# Designing a minibinder against a Desulfurobacterium Toprim domain-containing protein

Target sequence: MEREKQRKLKLWLMELKNFINRTENTIIVVEGKRDKIALKKFGIDRVYPLKGKGFHDFAQILSDEIKPQSIILITDFDPEGEIIFQKLQKIFSRYNLPIDTSFREELRKTGIKFVEEIPKRIFK

Starting binder: NEYTESALEFLSQLIKKEKAREEEGGEEEEEEEISEEDLKDQIRFALQVLIEEEDEEEAKKLVKKIAKKMGPKLRKMFLKIYKKVFKKWKAEQ

The predicted pose of the binder on its target:
Amino acid sequence: MEREKQRKLKLWLMELKNFINRTENTIIVVEGKRDKIALKKFGIDRVYPLKGKGFHDFAQILSDEIKPQSIILITDFDPEGEIIFQKLQKIFSRYNLPIDTSFREELRKTGIKFVEEIPKRIFK
Amino acid sequence: NEYTESALEFLSQLIKKEKAREEEGGEEEEEEEISEEDLKDQIRFALQVLIEEEDEEEAKKLVKKIAKKMGPKLRKMFLKIYKKVFKKWKAEQ
Repeated sequence: MEREKQRKLKLWLMELKNFINRTENTIIVVEGKRDKIALKKFGIDRVYPLKGKGFHDFAQILSDEIKPQSIILITDFDPEGEIIFQKLQKIFSRYNLPIDTSFREELRKTGIKFVEEIPKRIFK
Repeated sequence: NEYTESALEFLSQLIKKEKAREEEGGEEEEEEEISEEDLKDQIRFALQVLIEEEDEEEAKKLVKKIAKKMGPKLRKMFLKIYKKVFKKWKAEQ
């Protein structure tokens, strides 16, 4: 069971990196800079942290300047991370931003709680 | 299987990036610099998946095939890491 979740996490990381590299206009939104650093260890680029940004202001920048074809939302699975996720969905939807929730739902199945802990789970 | 296919694609992307860097004589194209330690971690990650998901002989064949596509510097690093990952995996059996 622990080994199966470990395998799922490894596959998830590879699929995310491969997907980002196959798509030029997909971005990843995470809660903070530590989450960005964690994903960078696996070669996952185009990650934008929310820390220090108003969600409305960030949505405006995405809508007016970056104009991504898809936004992968990845927040932590603790109560605060779930609240942030719901707020981002509502705000980004108001700006007609193209939200992808599938990667976050698959990550949930791996049993991790905090995105920044992924390297420790893989590299022990 | 899908784990093996994903790991091979992962390695192919590393090869493409490193080949482009070598052709430019080590010129930095991106503002963000990938560290040698990050490159080693990514190689180790992909190799762990290949060794875990394939039998020993098939994993060896795949590693040889991928290594042939690498430049000399990347190939040396890749094979050194493979040897370590395989040794550790074997000890855990």

All structures and effects described here are predictions, and none rests on a binding measurement.

## 1. F10R, F45L, A46F

With F10R, F45L and A46F together, predicted binding is reduced. In the starting design, binder F10 on helix 1 lies against target M14 and K17. On helix 2, F45 nestles among target K10, L13, M14, F42 and I122, while A46 only grazes M14. The variant has no reliable bound model, so its new contacts are unknown. Leucine may underfill the largely hydrophobic site of F45, but either other change could be responsible. The starting design remains the running best.

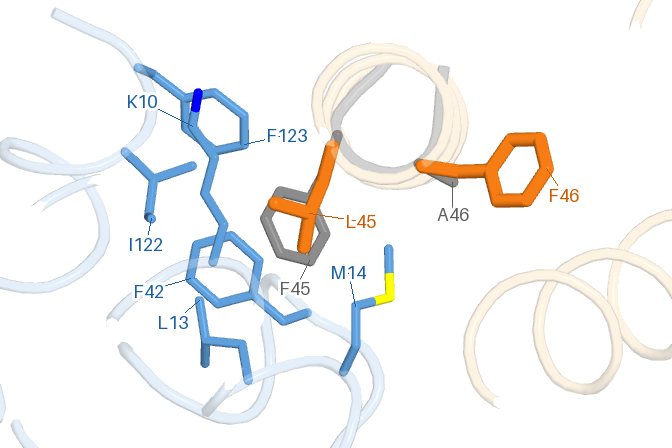
F45L and A46F near target K10, L13, M14 and F42, with old side chains gray, new ones orange and target residues blue. Here and below, any dashes link polar atoms that lie close in one sampled model; a bond that most other predictions lack is treated as absent in the text.

## 2. Y3D, S6R, Q13M

Predicted affinity is lower for Y3D, S6R and Q13M, all on helix 1. Originally, Y3 rests on target R7 and L11, S6 touches target M14, and Q13 hydrogen-bonds to target N18 and N21. Aspartate lacks the ring, arginine adds bulk and charge, and methionine lacks the amide. The variant cannot be placed with confidence, the three effects cannot be separated, and none of the changes is kept.

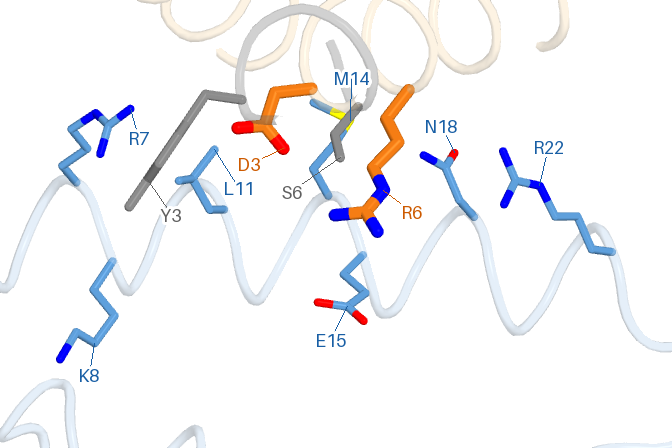
S6R and Y3D beside target R7, L11, M14 and N18.

## 3. Q42W

Q42W alone is predicted to weaken binding greatly. Binder Q42, on helix 2, sits against target F42. An indole might seem a good partner for that ring, yet no convincing complex emerges, suggesting that the site cannot accommodate so large and rigid a group. Glutamine stays.

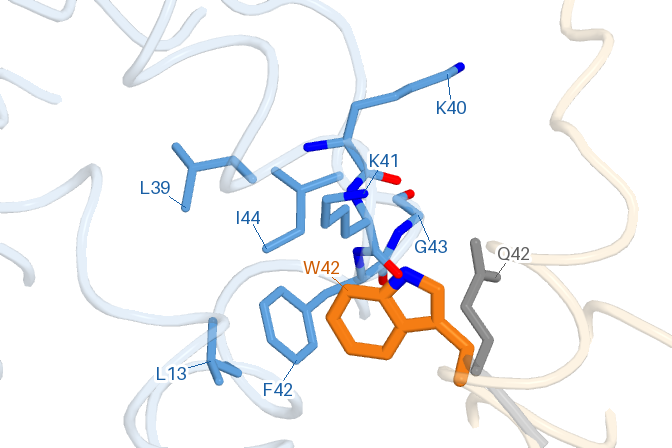
Q42W, with the variant laid onto the earlier design's pose, near target K40, K41, F42 and G43.

## 4. F10T, Q42M, F45Y

For F10T, Q42M and F45Y, predicted binding is much weaker. The changes remove the ring next to target M14 and K17, replace the amide beside target F42, and add a hydroxyl in the hydrophobic site around target L13 and M14. Burying an unpaired hydroxyl could be costly, but without a dependable bound model this is conjecture. The variant is set aside.

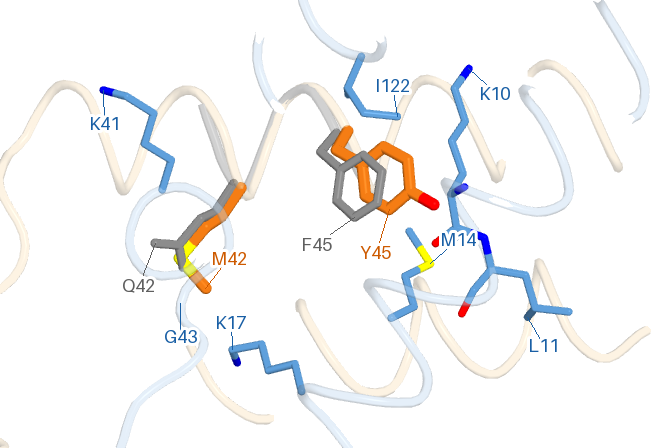
F45Y and Q42M, with the variant superposed on the earlier design's pose, near target K10, M14, K41 and I122.

## 5. Y3H, F10T, E53Q

Y3H, F10T and E53Q leave predicted binding essentially unchanged. Binder H3 keeps target L11 but loses R7, and T10 only brushes target M14 and K17. On helix 2, Q53 gives up the salt bridge to target R7. Gains elsewhere may compensate, including hydrogen bonds from binder Q48 to the backbone of target I122 and from the backbone of binder E92 to target R3. Threonine is tolerated here, which points toward Q42M or F45Y as the trouble in variant 4. The starting design stays in place.

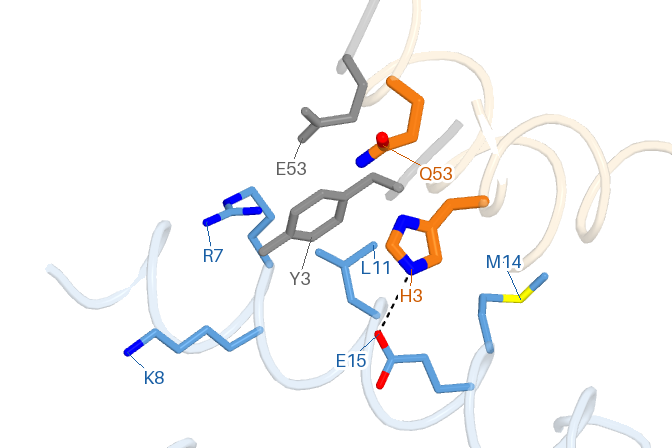
Y3H and E53Q near target R7, L11 and M14.

## 6. F10L

With F10L, predicted binding is improved. Leucine lets go of target M14 but still lies along K17, whose long aliphatic stem suits a hydrophobic partner. Binder Y3 gains packing and a hydrogen bond with target E15, and binder E37 forms a salt bridge to target K41. These come at the cost of the Q13 bond to target N21 and the F45 contact with target I122. The smaller side chain may let the helices settle more favorably. This becomes the running best.

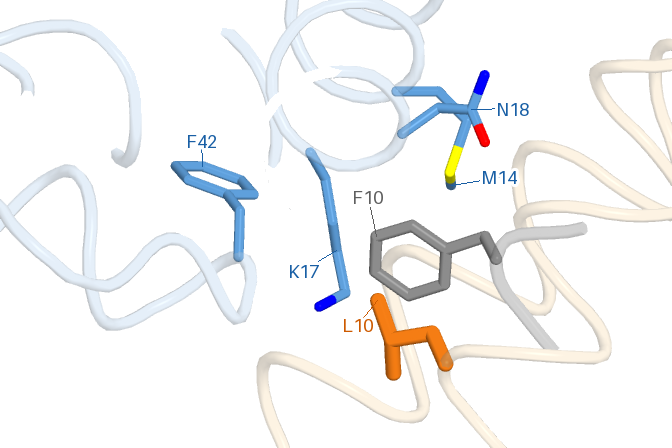
F10L among target M14, K17, N18 and F42.

## 7. E37K, D41T, K88H

E37K, D41T and K88H are predicted to impair binding severely. Binder E37 and D41, on helix 2, both form salt bridges with target K41. K37 makes no lasting contact, and T41 retains only the packing against target K41 and F123. Binder D38 loses its own bridge to that lysine too. On helix 4, H88 loses a faint contact with target F123 and K124. Dismantling the acidic cluster is a likely cause, though no change is isolated. None is kept.

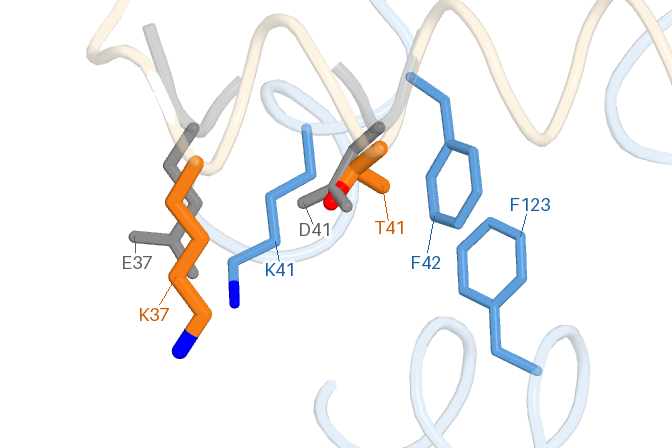
D41T and E37K beside target K41, F42 and F123.

## 8. E9F, D41W, F45S

Predicted affinity is far lower after E9F, D41W and F45S, and the variant is dropped. Binder E9 has no persistent target contact in the running best. Tryptophan at binder position 41 cannot form the salt bridge to target K41, and serine is too small and polar to replace F45 among target L13, M14, F42 and F123. Either loss could explain why no trustworthy complex is found.

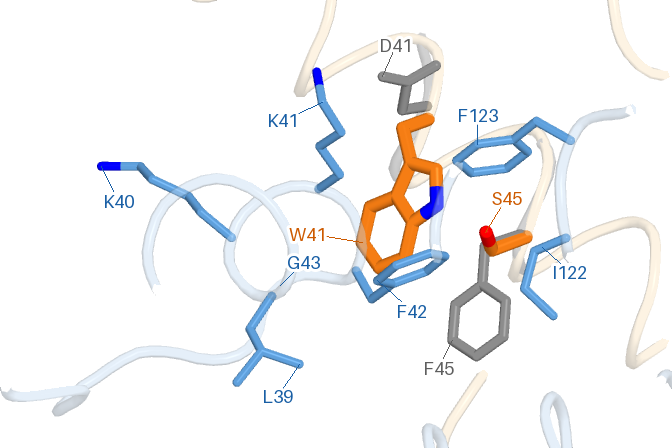
D41W and F45S, with the variant laid onto the earlier design's pose, near target K41, F42, I122 and F123.

## 9. A7R

The single change A7R gives much weaker predicted binding. Binder A7, on helix 1, only skims target M14, and the arginine variant has no well-defined placement. A long, charged side chain probably fits poorly so close to the methionine, so a light contact need not mean spare room. Alanine is retained.

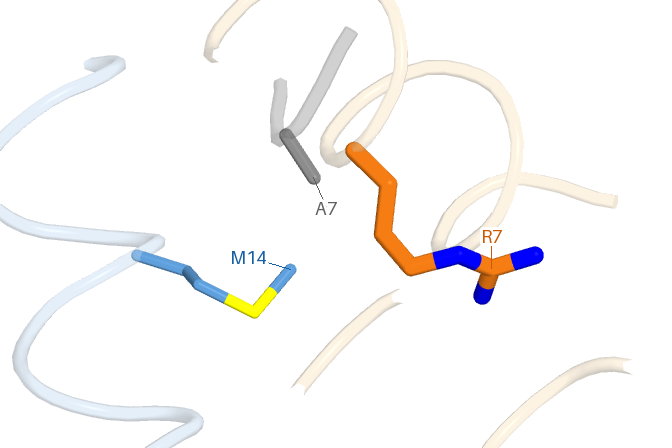
A7R next to target M14.

## 10. Q42H

Under Q42H, predicted binding is sharply reduced. In the running best, binder Q42 hydrogen-bonds to the backbone of target K40 and fits against F42 and G43, where a target helix gives way to a loop. Histidine is also polar, yet the bound arrangement becomes uncertain. Together with Q42W, this suggests that the site needs the reach and flexibility of glutamine, which stays.

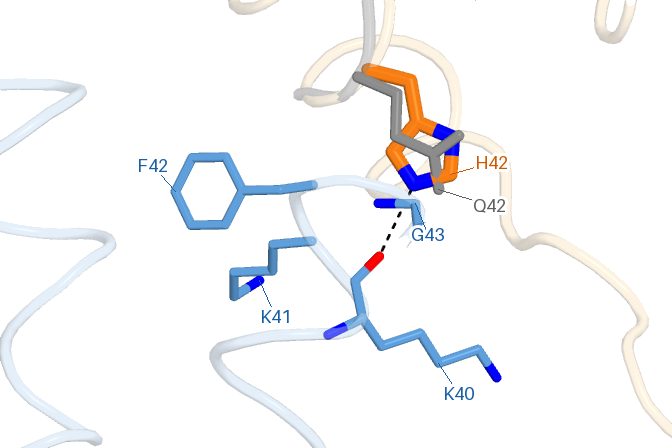
Q42H near target K40, K41, F42 and G43.

## 11. E32Q, D38Y, F45I

E32Q, D38Y and F45I are predicted to weaken binding considerably. Neutralizing the binder's loop residue E32 should ease repulsion from target D45. However, D38Y removes a salt bridge to target K41, and F45I puts a shorter, branched side chain where the ring spans target L13, M14, F42 and F123. No reliable model shows which matters more, and the running best stands.

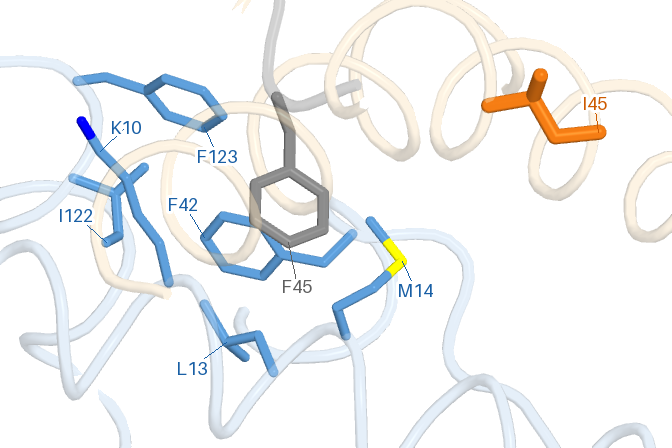
F45I, with the variant superposed on the earlier design's pose, among target L13, M14, F42 and F123.

## 12. D38N, Q48W, E92R

Predicted binding is far weaker with D38N, Q48W and E92R. Binder D38 loses the charge that pairs with target K41. Q48, on helix 2, touches target K10 and bonds to the I122 backbone, a spot that tryptophan may crowd. On helix 4, E92R places a positive charge near target R3. These explanations are tentative because the complex is not modelled confidently. The changes are discarded.

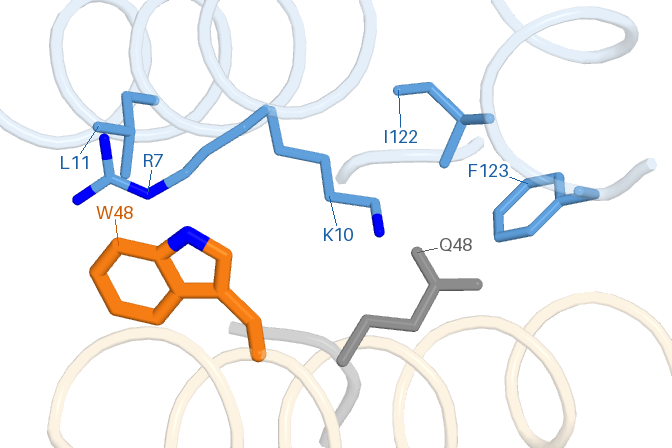
Q48W, with the variant laid onto the earlier design's pose, near target K10, I122 and F123.

## 13. L10F, Q48M, L62F

Predicted affinity is higher with L10F, Q48M and L62F. The restored binder F10 reaches target K17, F42 and G43. M48 trades the backbone hydrogen bond for packing against target I122 and F123 while still touching K10, a plausible use of a flexible hydrophobic chain. Position 62, on helix 3, makes no steady target contact before or after. Binder E37 loses its salt bridge to target K41. No single change can take the credit, and all three enter the running best.

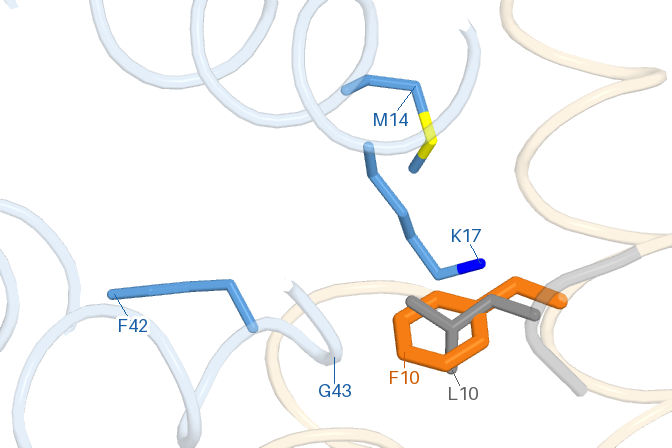
L10F among target M14, K17, F42 and G43.

## 14. D41S

On this background, D41S is predicted to impair binding strongly. Binder D41 forms a salt bridge with target K41 and packs against it and F123, whereas serine offers only a hydrogen bond to the K41 backbone. Binder F10 also slips from target F42 and G43, and M48 from target K10. The penalty may reflect this wider loosening as well as the lost charge. Aspartate stays.

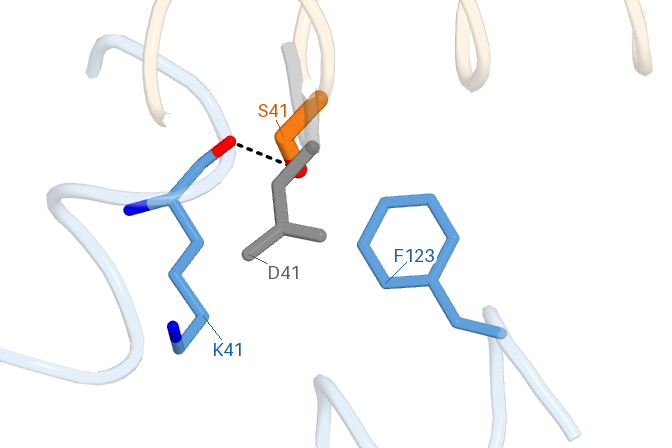
D41S beside target K41 and F123.

## 15. S6G, F10L, V49I

S6G, F10L and V49I are predicted to strengthen binding. Glycine gives up serine's packing on target M14 and its hydrogen bond to N18, but the backbone of binder E2 now bonds to N18 and binder Y3 reaches M14. Removing the side chain may let helix 1 approach more closely. Binder L10 again rests on target K17. On helix 2, the larger I49 touches target K10 as well as M14. Their separate contributions are unknown, and all three are carried forward.

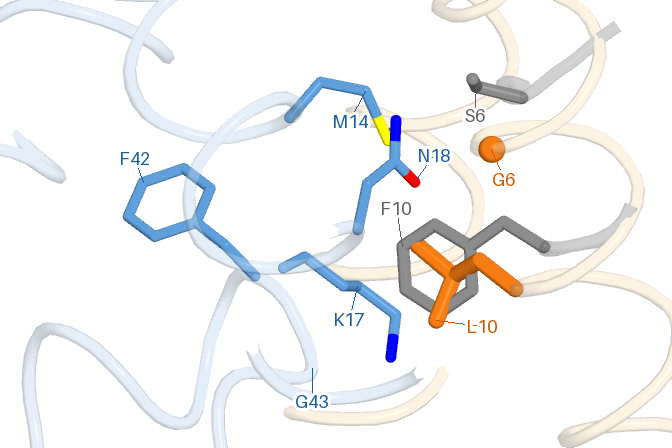
F10L and S6G near target M14, K17 and N18.

## 16. L10Y

With L10Y, predicted affinity is much lower. Tyrosine keeps target K17, adds packing against F42, and hydrogen-bonds to the backbone of F42 and G43. Elsewhere, binder E2 and Q13 lose their hydrogen bonds to target N18 and K17, and binder D41 no longer packs against target K41. Fitting the hydroxyl may shift the binder enough to outweigh the local gains. Leucine is retained.

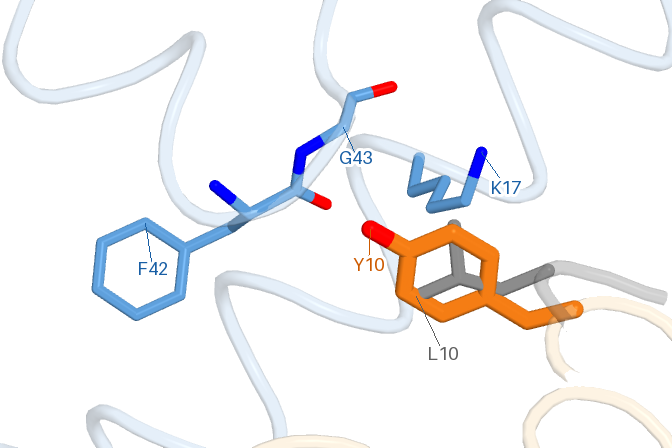
L10Y near target K17, F42 and G43.

## 17. I34L

Predicted binding is effectively unchanged by I34L. The binder's loop residue I34 has no consistent target contact, while leucine touches target K40 and the backbone of binder E32 bonds to the same lysine. These peripheral, probably mobile contacts appear to add little, and the change is not adopted.

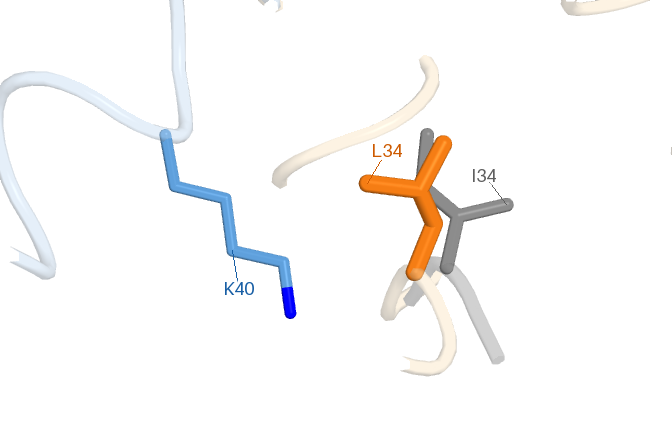
I34L next to target K40.

## 18. A7E, E9R, E53D

For A7E, E9R and E53D, predicted binding is greatly reduced. Binder E7 grazes target M14 as alanine did, and R9 loses a faint contact with target N21. The shorter D53 keeps neither the salt bridge to target R7 nor the packing on L11. Binder Y3 also leaves L11, and E2 loses its bond to target N18. Since variant 5 tolerates losing the R7 bridge, disturbed packing or the charge at binder position 7 may matter as well. The running best is kept.

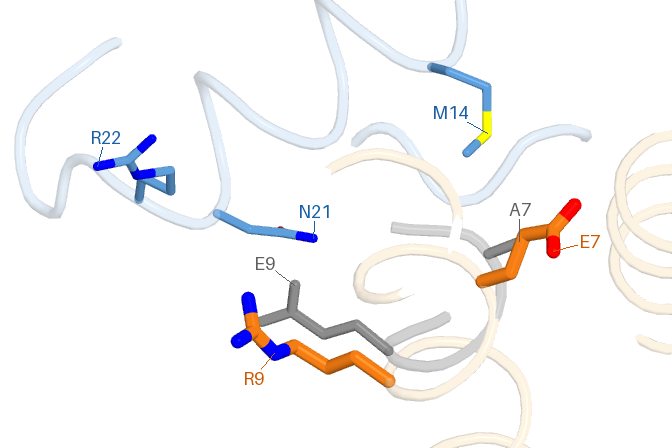
E9R and A7E near target M14, N21 and R22.

## 19. D41S

Applied to the current running best, D41S leaves predicted binding about the same. Serine loses the salt bridge but this time stays packed against target K41 and F123, while binder K17 comes near the like-charged target K40. The contrast with variant 14 suggests that the bridge is dispensable when the surrounding packing holds. The change is not adopted.

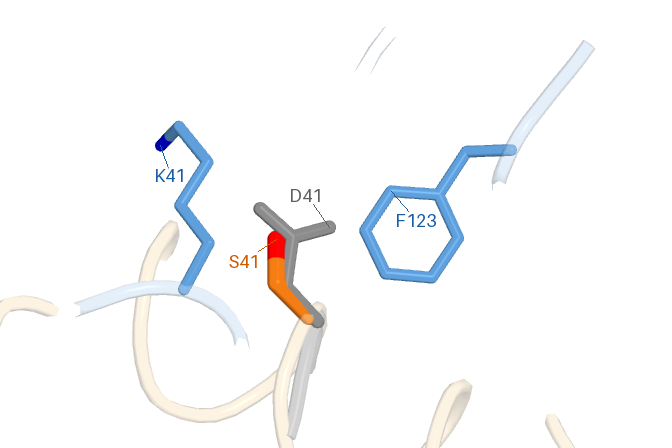
D41S alongside target K41 and F123.

## The final design

The best design overall is variant 15, which differs from the start by S6G, F10L, Q48M, V49I and L62F. Its predicted binding is far stronger than that of the starting design, and its interface is modelled with confidence.

Final binder: NEYTEGALELLSQLIKKEKAREEEGGEEEEEEEISEEDLKDQIRFALMILIEEEDEEEAKKFVKKIAKKMGPKLRKMFLKIYKKVFKKWKAEQ

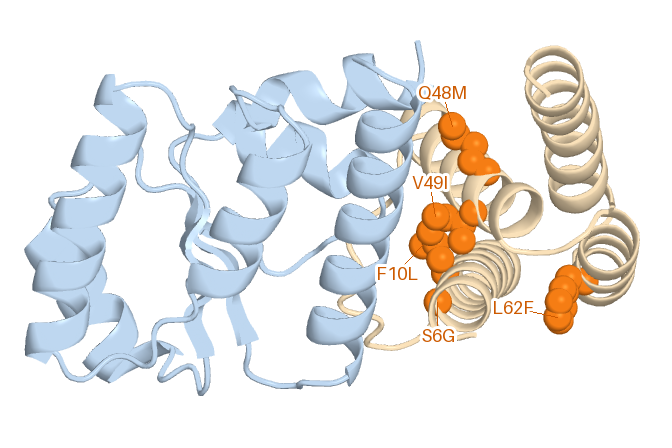
The whole final complex, with the target pale blue, the binder pale orange and side chains that differ from the start as orange spheres.

## What this target wants

The predictions favor a hydrophobic center on binder helix 2. F45 sits among target K10, L13, M14, F42 and F123, and every variant replacing it fares worse, though always with other changes present. M48 and I49 extend this patch, each having arrived in a favorable combination. Beside it, the models prefer glutamine at binder position 42, bonded to the backbone of target K40.

Around this center, they favor acidic binder residues facing the target's basic ones: E37, D38 and D41 at K41, E52 at K10, and E53 at R7. An individual bridge can sometimes be spared, depending on the background.

On helix 1, the favored binder has Y3 against target L11, M14 and E15, small residues at positions 6 and 7, leucine at position 10 along target K17, and Q13 hydrogen-bonded to that lysine.

The clearest predicted penalties to avoid in the binder are arginine at position 7, tyrosine at 10, and tryptophan or histidine at 42. Stripping away the acidic cluster also looks risky, and a new contact is of little value if it unsettles the rest of the interface.